Engineer: What surface of the target does the binder cover?

Analyst: A mostly helical face of holo-[acyl-carrier-protein] synthase from Negativicoccus succinicivorans, with some neighbouring loop and strand residues. It mixes hydrophobic and charged side chains. All structures and binding outcomes here are computed, not measured.

Engineer: The target sequence is: MKIYFGNDIVKISRIQKACERHPQFLERVFTAGEIAHAQGRVQMQWASLAGIYAAKEAAVKALTTGFRKGKFTDVEISWSELGQPMLQWHGVYAEQAQSLGIISASVSISHEKEMAIAGVTLLGETNANR

The starting nanobody is: QVQLQESGGGLVQAGDSLRLSCAASGRTFSRYTMGWFRQAPGKEREFVAGIKGTDGRAHYADFVKGRFTISRDNVKNTVYLQMNSLKPEDTAVYYCAAFGLEPGGSGSYLVSYWGQGTQVTVSS

Structure prediction before any mutation:
Amino acid sequence: MKIYFGNDIVKISRIQKACERHPQFLERVFTAGEIAHAQGRVQMQWASLAGIYAAKEAAVKALTTGFRKGKFTDVEISWSELGQPMLQWHGVYAEQAQSLGIISASVSISHEKEMAIAGVTLLGETNANR
Amino acid sequence: QVQLQESGGGLVQAGDSLRLSCAASGRTFSRYTMGWFRQAPGKEREFVAGIKGTDGRAHYADFVKGRFTISRDNVKNTVYLQMNSLKPEDTAVYYCAAFGLEPGGSGSYLVSYWGQGTQVTVSS
């Protein structure tokens, strides 16, 4: 078994300004489910989006790739019935996760004042090797 | 402002198919990310499928992957949900939603527009 880890921290206002300054940023970075989740967090919409953004960055760091030719929406955050963030891979990141033998992911997202942070831990099977 | 109207719900048997439609009014339909959500009795509303306005990419909840297909027609301002191989646990009110940004006093904020829902009932 091998453990992979990534984290990321982002200023919440950076995400808000990116969405305001670039007409399609919101749609290119976030899935419909992620946008719906953030919209439901009324006084915390931008903090929620920034946390999701940090989680996507953390996830691709844990995969040891960063964002390489894949789309931000190819790393998707969803939520369990208990509100726990969960991770889905698509596209080139699904291929990388499979090559590393990733069988489990844990995601944690927090924000305070001006900052959002996320951590991602992945568990890979060593006999998958690719 | 966007108004959404769902149609296509009904009573069907397990294994049947249904196609839901969501007609949108408004000049900005093509800019909005569209989604389908559902709410079963006693449960919270949950994401089913979403489709981007910019490139038409679709995303699906795990429980419906492979059985449902979302699509959009930007000429007709309509979003569809093709539901195949329906199961009793798919019984719910299905809502169409549109998401976007609007300017505000201290910066832009997320908005959502929701339809009134259409009932889907799948009997065994």

Numbering runs sequentially along each chain, and every replacement is in the binder. How does it sit?

Analyst: CDR1 and the framework rest on the target's A32 to A36. CDR2 reaches the target's E27, K71 and D74, while CDR3 lays leucines against its L26, W46 and L49. This design is the reference until a candidate improves on it.

Engineer: What about T to N at position 33 with M to F at position 34, in CDR1?

Analyst: That is a much poorer predicted binder. T33 sits against the target's A32 and I35, and M34 only grazes A32. The candidate has no reliable pose, so neither replacement can be singled out.

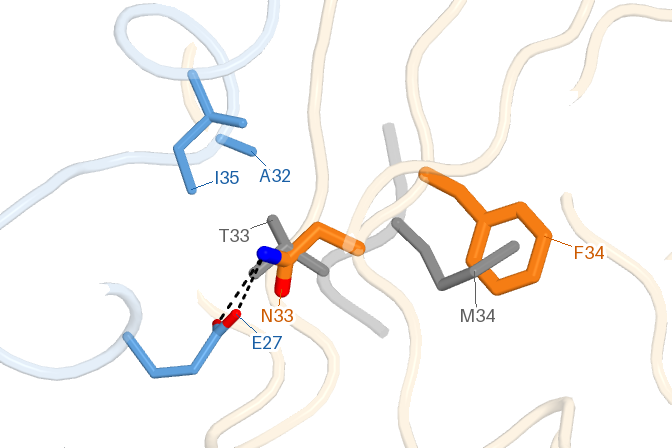
T to N at position 33 and M to F at position 34 near target E27, A32 and I35, with old side chains gray, new ones orange and target residues blue. Dashes in these pictures mark polar contacts in a single prediction; the text follows the consensus of the predictions, so the two can differ.

Engineer: And S to R at position 108 with L to W at position 110, in CDR3?

Analyst: The pair makes a poorer predicted binder. R108 hydrogen-bonds to the target's E20 backbone and touches P23, but loses serine's backbone bond to W46. W110 gains the target's I35 and W46 while giving up L26 and a backbone bond to Q45. The added bulk may unseat the loop.

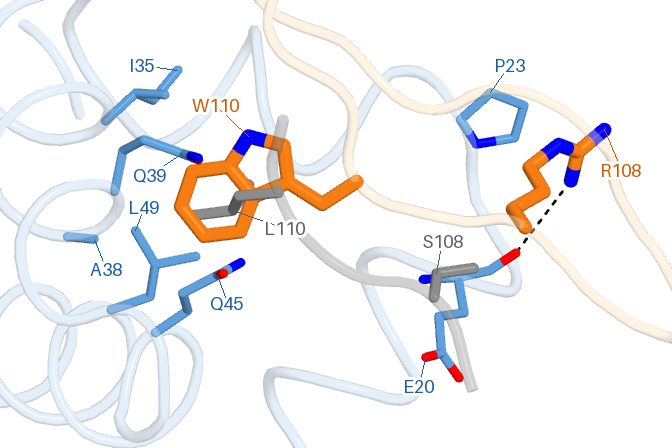
S to R at position 108 and L to W at position 110, with target E20, P23, Q39 and Q45.

Engineer: D to Y at position 55, in CDR2, with G to I at position 107, in CDR3?

Analyst: Predicted binding is far poorer. In the reference, D55 forms a salt bridge with the target's K71, and G107 skims Q16 and E20. No dependable pose emerges to show which replacement is responsible.

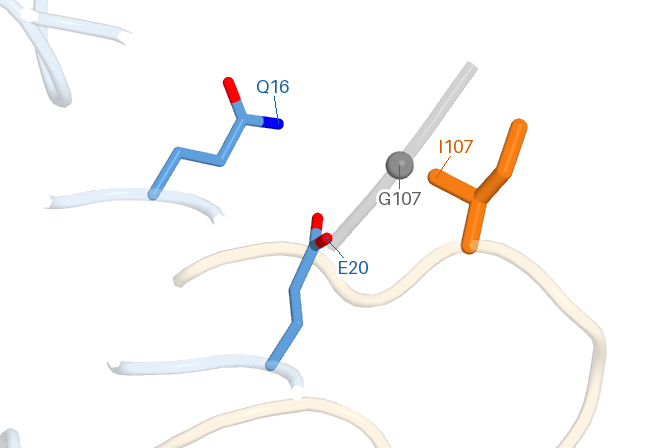
G to I at position 107, with target Q16 and E20.

Engineer: R to S at position 31, in CDR1, with V to I at position 111, in CDR3?

Analyst: The candidate is a comparable predicted binder. Before and after, these positions just brush the target's E27 and Q39 respectively, so little seems to depend on them.

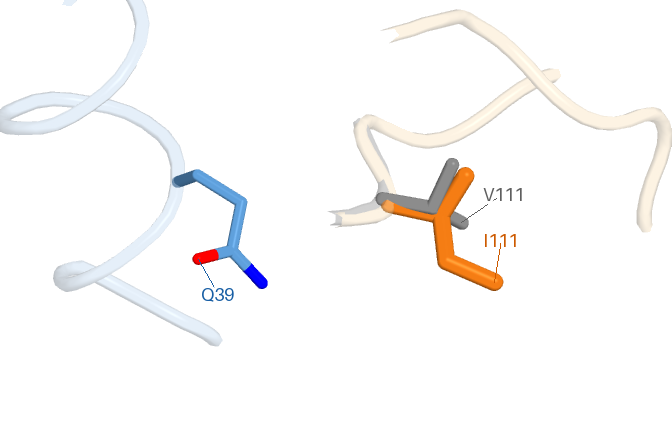
V to I at position 111, with target Q39.

Engineer: K to R at position 52, in CDR2, with S to A at position 108?

Analyst: Predicted binding is essentially unchanged. R52 keeps lysine's hydrogen bond to the target's E27 backbone, loses the one to F30 and approaches the like-charged K71. A108 retains both backbone bonds to the target's E20 and W46, suggesting that serine's hydroxyl is dispensable.

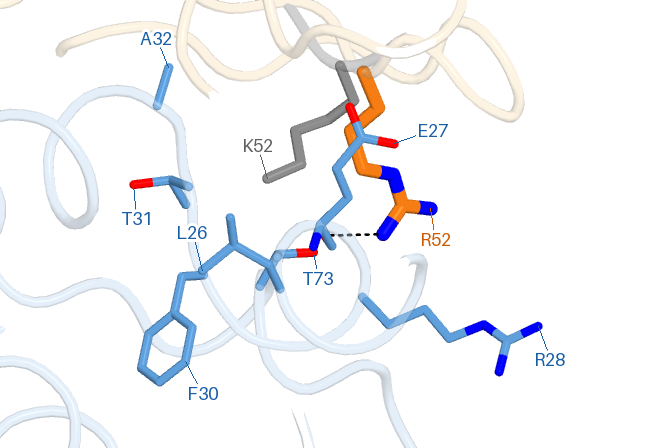
K to R at position 52, with target E27, F30 and T31.

Engineer: L to R at position 101 with S to N at position 108, both in CDR3?

Analyst: This gives a poorer predicted binder. L101 nestles among the target's C19, L26 and W46, whereas R101 turns to P23. N108 still touches E20 but loses its backbone bonds. A charge probably suits that hydrophobic patch badly, though either replacement could contribute.

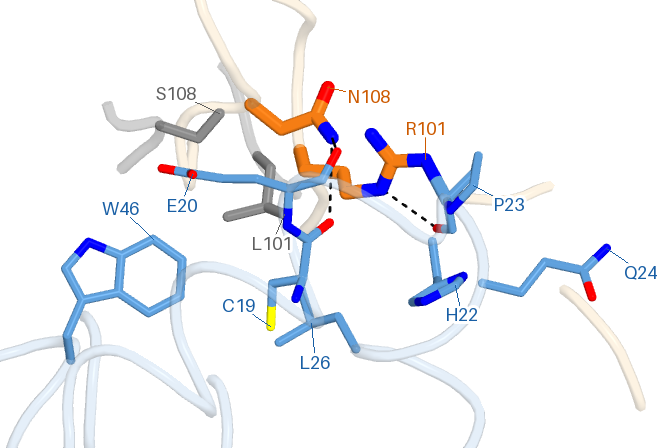
L to R at position 101 and S to N at position 108, with target C19, E20, P23, L26 and W46.

Engineer: T to I at position 54, in CDR2, with S to L at position 108?

Analyst: That is a better predicted binder, and it becomes the reference. I54 keeps threonine's contacts with the target's Q24 and E27 and adds R28. L108 lies against E20, keeping the backbone bond to W46 but not the one to E20. Hydrophobic side chains may cover the carbon stems of these polar residues well, but the credit belongs to the pair.

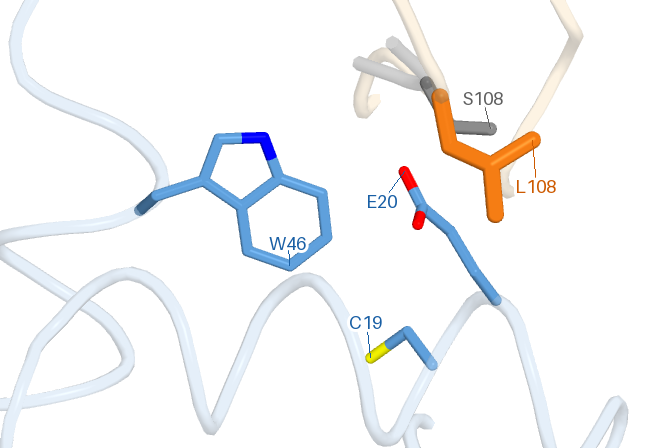
S to L at position 108, with target C19, E20 and W46.

Engineer: G to M at position 50, in CDR2?

Analyst: A far poorer predicted binder results, with no trustworthy pose. G50 lies just within reach of the target's A32, so there is probably no room for a long side chain.

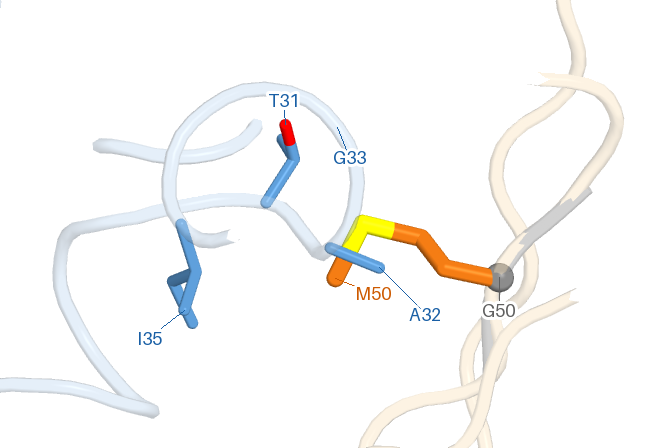
G to M at position 50, overlaid on the reference pose, with target T31, A32, G33 and I35.

Engineer: F to Q at position 99 with S to T at position 112, in CDR3?

Analyst: Predicted binding is much poorer here. F99 covers the target's I35, A36 and Q39, and S112 hydrogen-bonds to Q39. Losing hydrophobic cover is a plausible cause, but the candidate's placement is uncertain and threonine may share the blame.

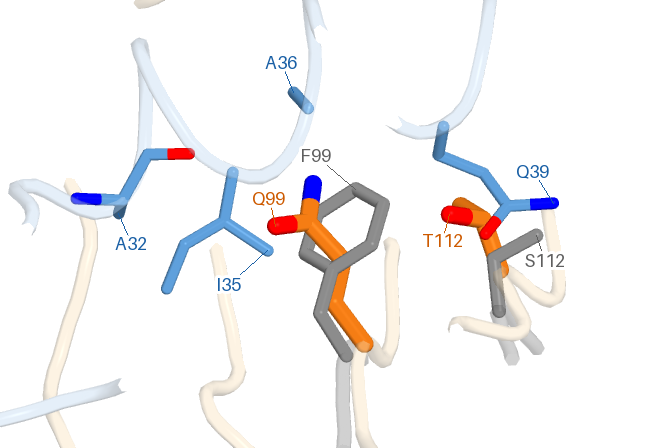
F to Q at position 99 and S to T at position 112, with target I35, A36 and Q39.

Engineer: H to Q at position 59, in CDR2?

Analyst: It is neither a better nor a poorer predicted binder. Glutamine stays on the target's T31 and trades contact with E76 for a hydrogen bond to the A32 backbone, while the binder's K52 loses hold of F30 and T31. The changes appear to balance, and H59 stays.

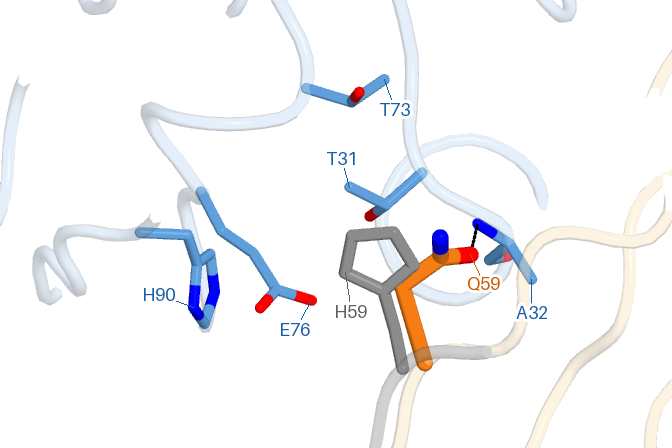
H to Q at position 59, with target T31, A32 and E76.

Engineer: T to P at position 33 with K to Y at position 52?

Analyst: Together they make a poorer predicted binder. In this reference, T33 hydrogen-bonds to the target's E27, and K52 to the backbone of E27 and F30. Both new residues touch E27 without those bonds, and the binder's I54 loses E27 too. Proline has neither a hydroxyl nor a backbone NH, so a disrupted network around E27 is a reasonable inference.

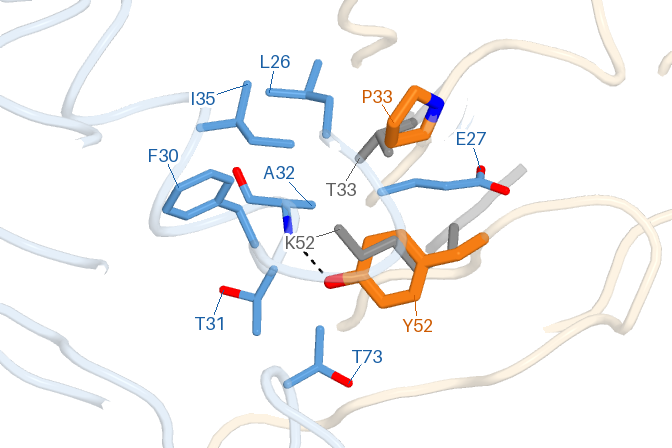
T to P at position 33 and K to Y at position 52, with target E27, F30, T31 and I35.

Engineer: D to L at position 55?

Analyst: The candidate is a much poorer predicted binder and finds no convincing pose. Leucine cannot form the salt bridge with the target's K71, but aspartate may also shape the CDR2 turn. With the tyrosine candidate, this suggests that the position dislikes bulky hydrophobic residues.

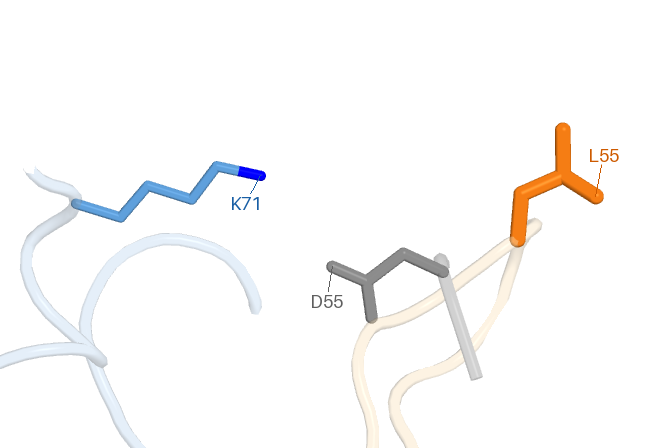
D to L at position 55, with target K71.

Engineer: L to W at position 108?

Analyst: Tryptophan yields a poorer predicted binder. Like arginine earlier, it bonds to the target's E20 backbone and reaches P23, but loses the backbone bond to W46. Every candidate lacking that bond has fared worse, so a very large side chain may pull the loop off a useful anchor.

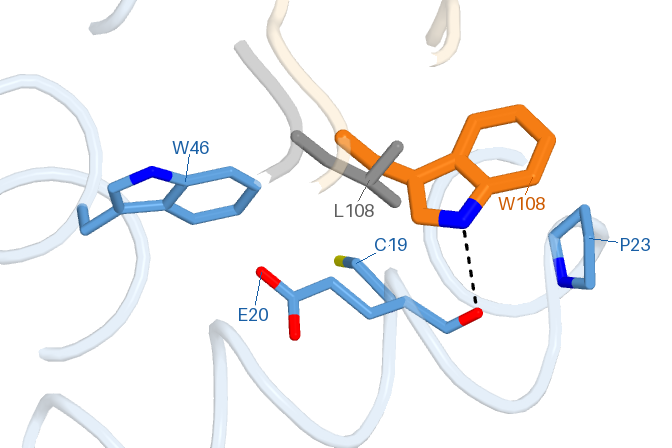
L to W at position 108, with target E20, P23 and W46.

Engineer: S to A at position 112?

Analyst: This one is a better predicted binder and takes over as the reference. Alanine still rests on the target's Q39 but gives up serine's hydrogen bond. The contacts do not explain the gain; perhaps a small nonpolar group simply fits more easily.

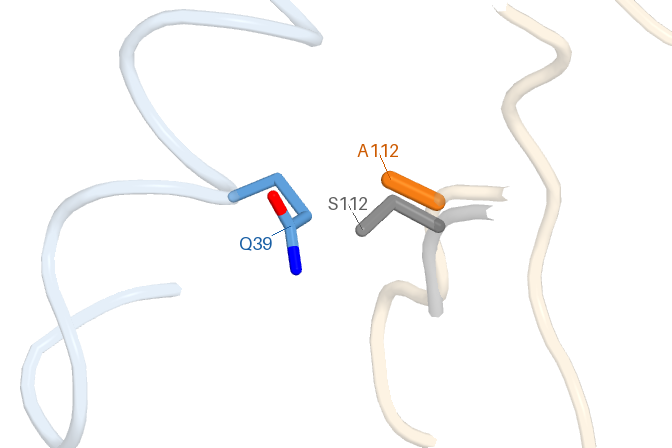
S to A at position 112, with target Q39.

Engineer: F to L at position 99?

Analyst: Predicted binding stays level, so F99 remains. Leucine covers the target's I35 and A36 as phenylalanine does, suggesting that hydrophobicity matters more than the ring. The binder's D55 also loses its salt bridge to K71 without evident cost, so that bridge alone is unlikely to explain the results at position 55.

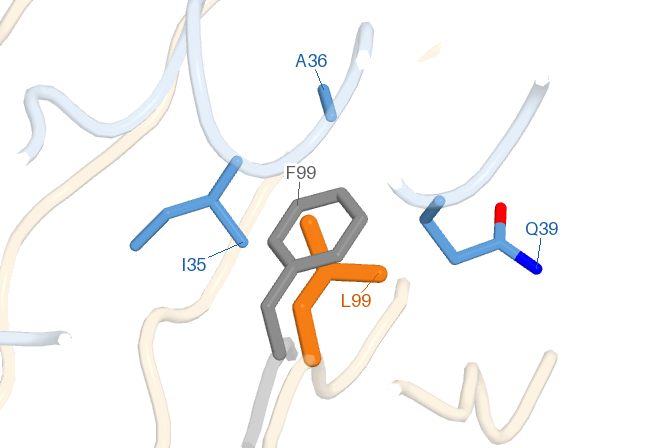
F to L at position 99, with target I35, A36 and Q39.

Engineer: I to Y at position 54?

Analyst: The result is a similar predicted binder, and I54 is kept. Tyrosine preserves the contacts with the target's Q24, E27 and R28 and adds a hydrogen bond to R28, while the salt bridge to K71 again disappears. This site seems to have room for either side chain.

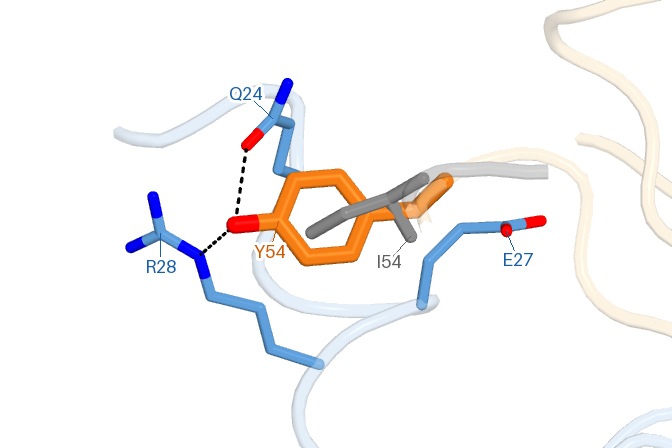
I to Y at position 54, with target Q24, E27 and R28.

Engineer: K to N at position 52 with G to S at position 53, in CDR2?

Analyst: They give a better predicted binder, which becomes the reference. N52 touches the target's E27 without lysine's bonds to the E27 and F30 backbone. S53 keeps glycine's backbone bond to E27 and adds another through its side chain, while the binder's T33 loses its backbone bond there. The new hydroxyl may help, but neither replacement appears alone.

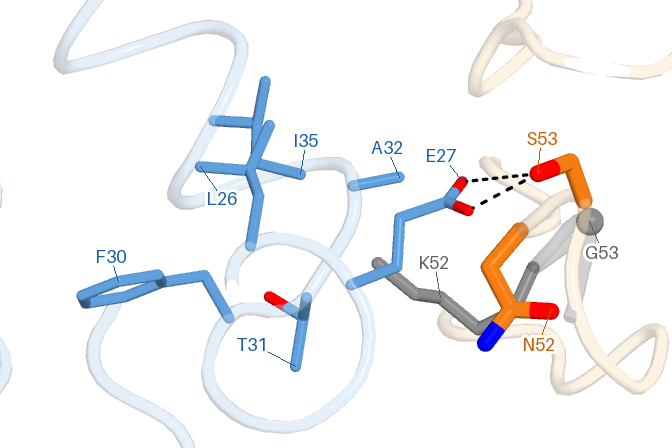
K to N at position 52 and G to S at position 53, with target E27, F30 and T31.

Engineer: Which design is best overall?

Analyst: That one, a far better predicted binder than the start, with a confidently modelled interface. It carries N52, S53, I54, L108 and A112.

Its sequence is: QVQLQESGGGLVQAGDSLRLSCAASGRTFSRYTMGWFRQAPGKEREFVAGINSIDGRAHYADFVKGRFTISRDNVKNTVYLQMNSLKPEDTAVYYCAAFGLEPGGSGLYLVAYWGQGTQVTVSS

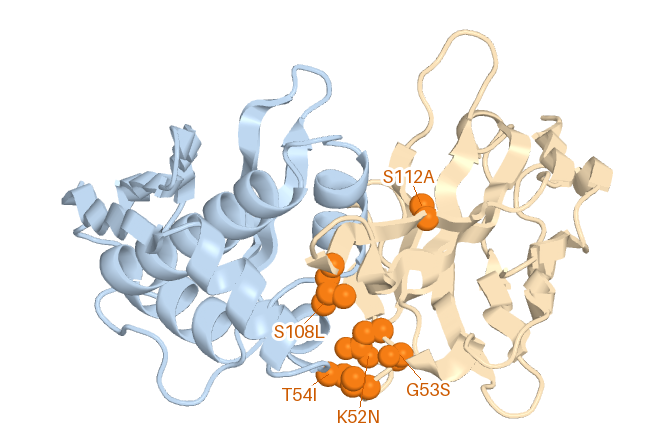
The whole final complex, with the target pale blue, the binder pale orange and side chains that differ from the start as orange spheres.

Engineer: So what does this target want from a binder?

Analyst: The predictions favor hydrophobic CDR3 side chains: binder L101 on the target's C19, L26 and W46, binder L110 among L26, A38, Q45 and L49, and phenylalanine or leucine at 99 over I35 and A36. They favor alanine at 112 and a residue at 108, such as leucine, that preserves the backbone bond to W46.

Around the target's E27, they favor hydrogen-bond donors at binder positions 33 and 53, with asparagine at 52 and isoleucine or tyrosine at 54. The binder's R57 pairs with D74, its H59 rests on T31 and T73, and its framework F37 and F47 cover A32 to A36.

They disfavor bulk at 50, large hydrophobic residues at 55 and tryptophan at 108. On the weaker evidence of paired replacements, they also disfavor polar or charged residues at 99 and 101, tryptophan at 110, and asparagine or proline at 33.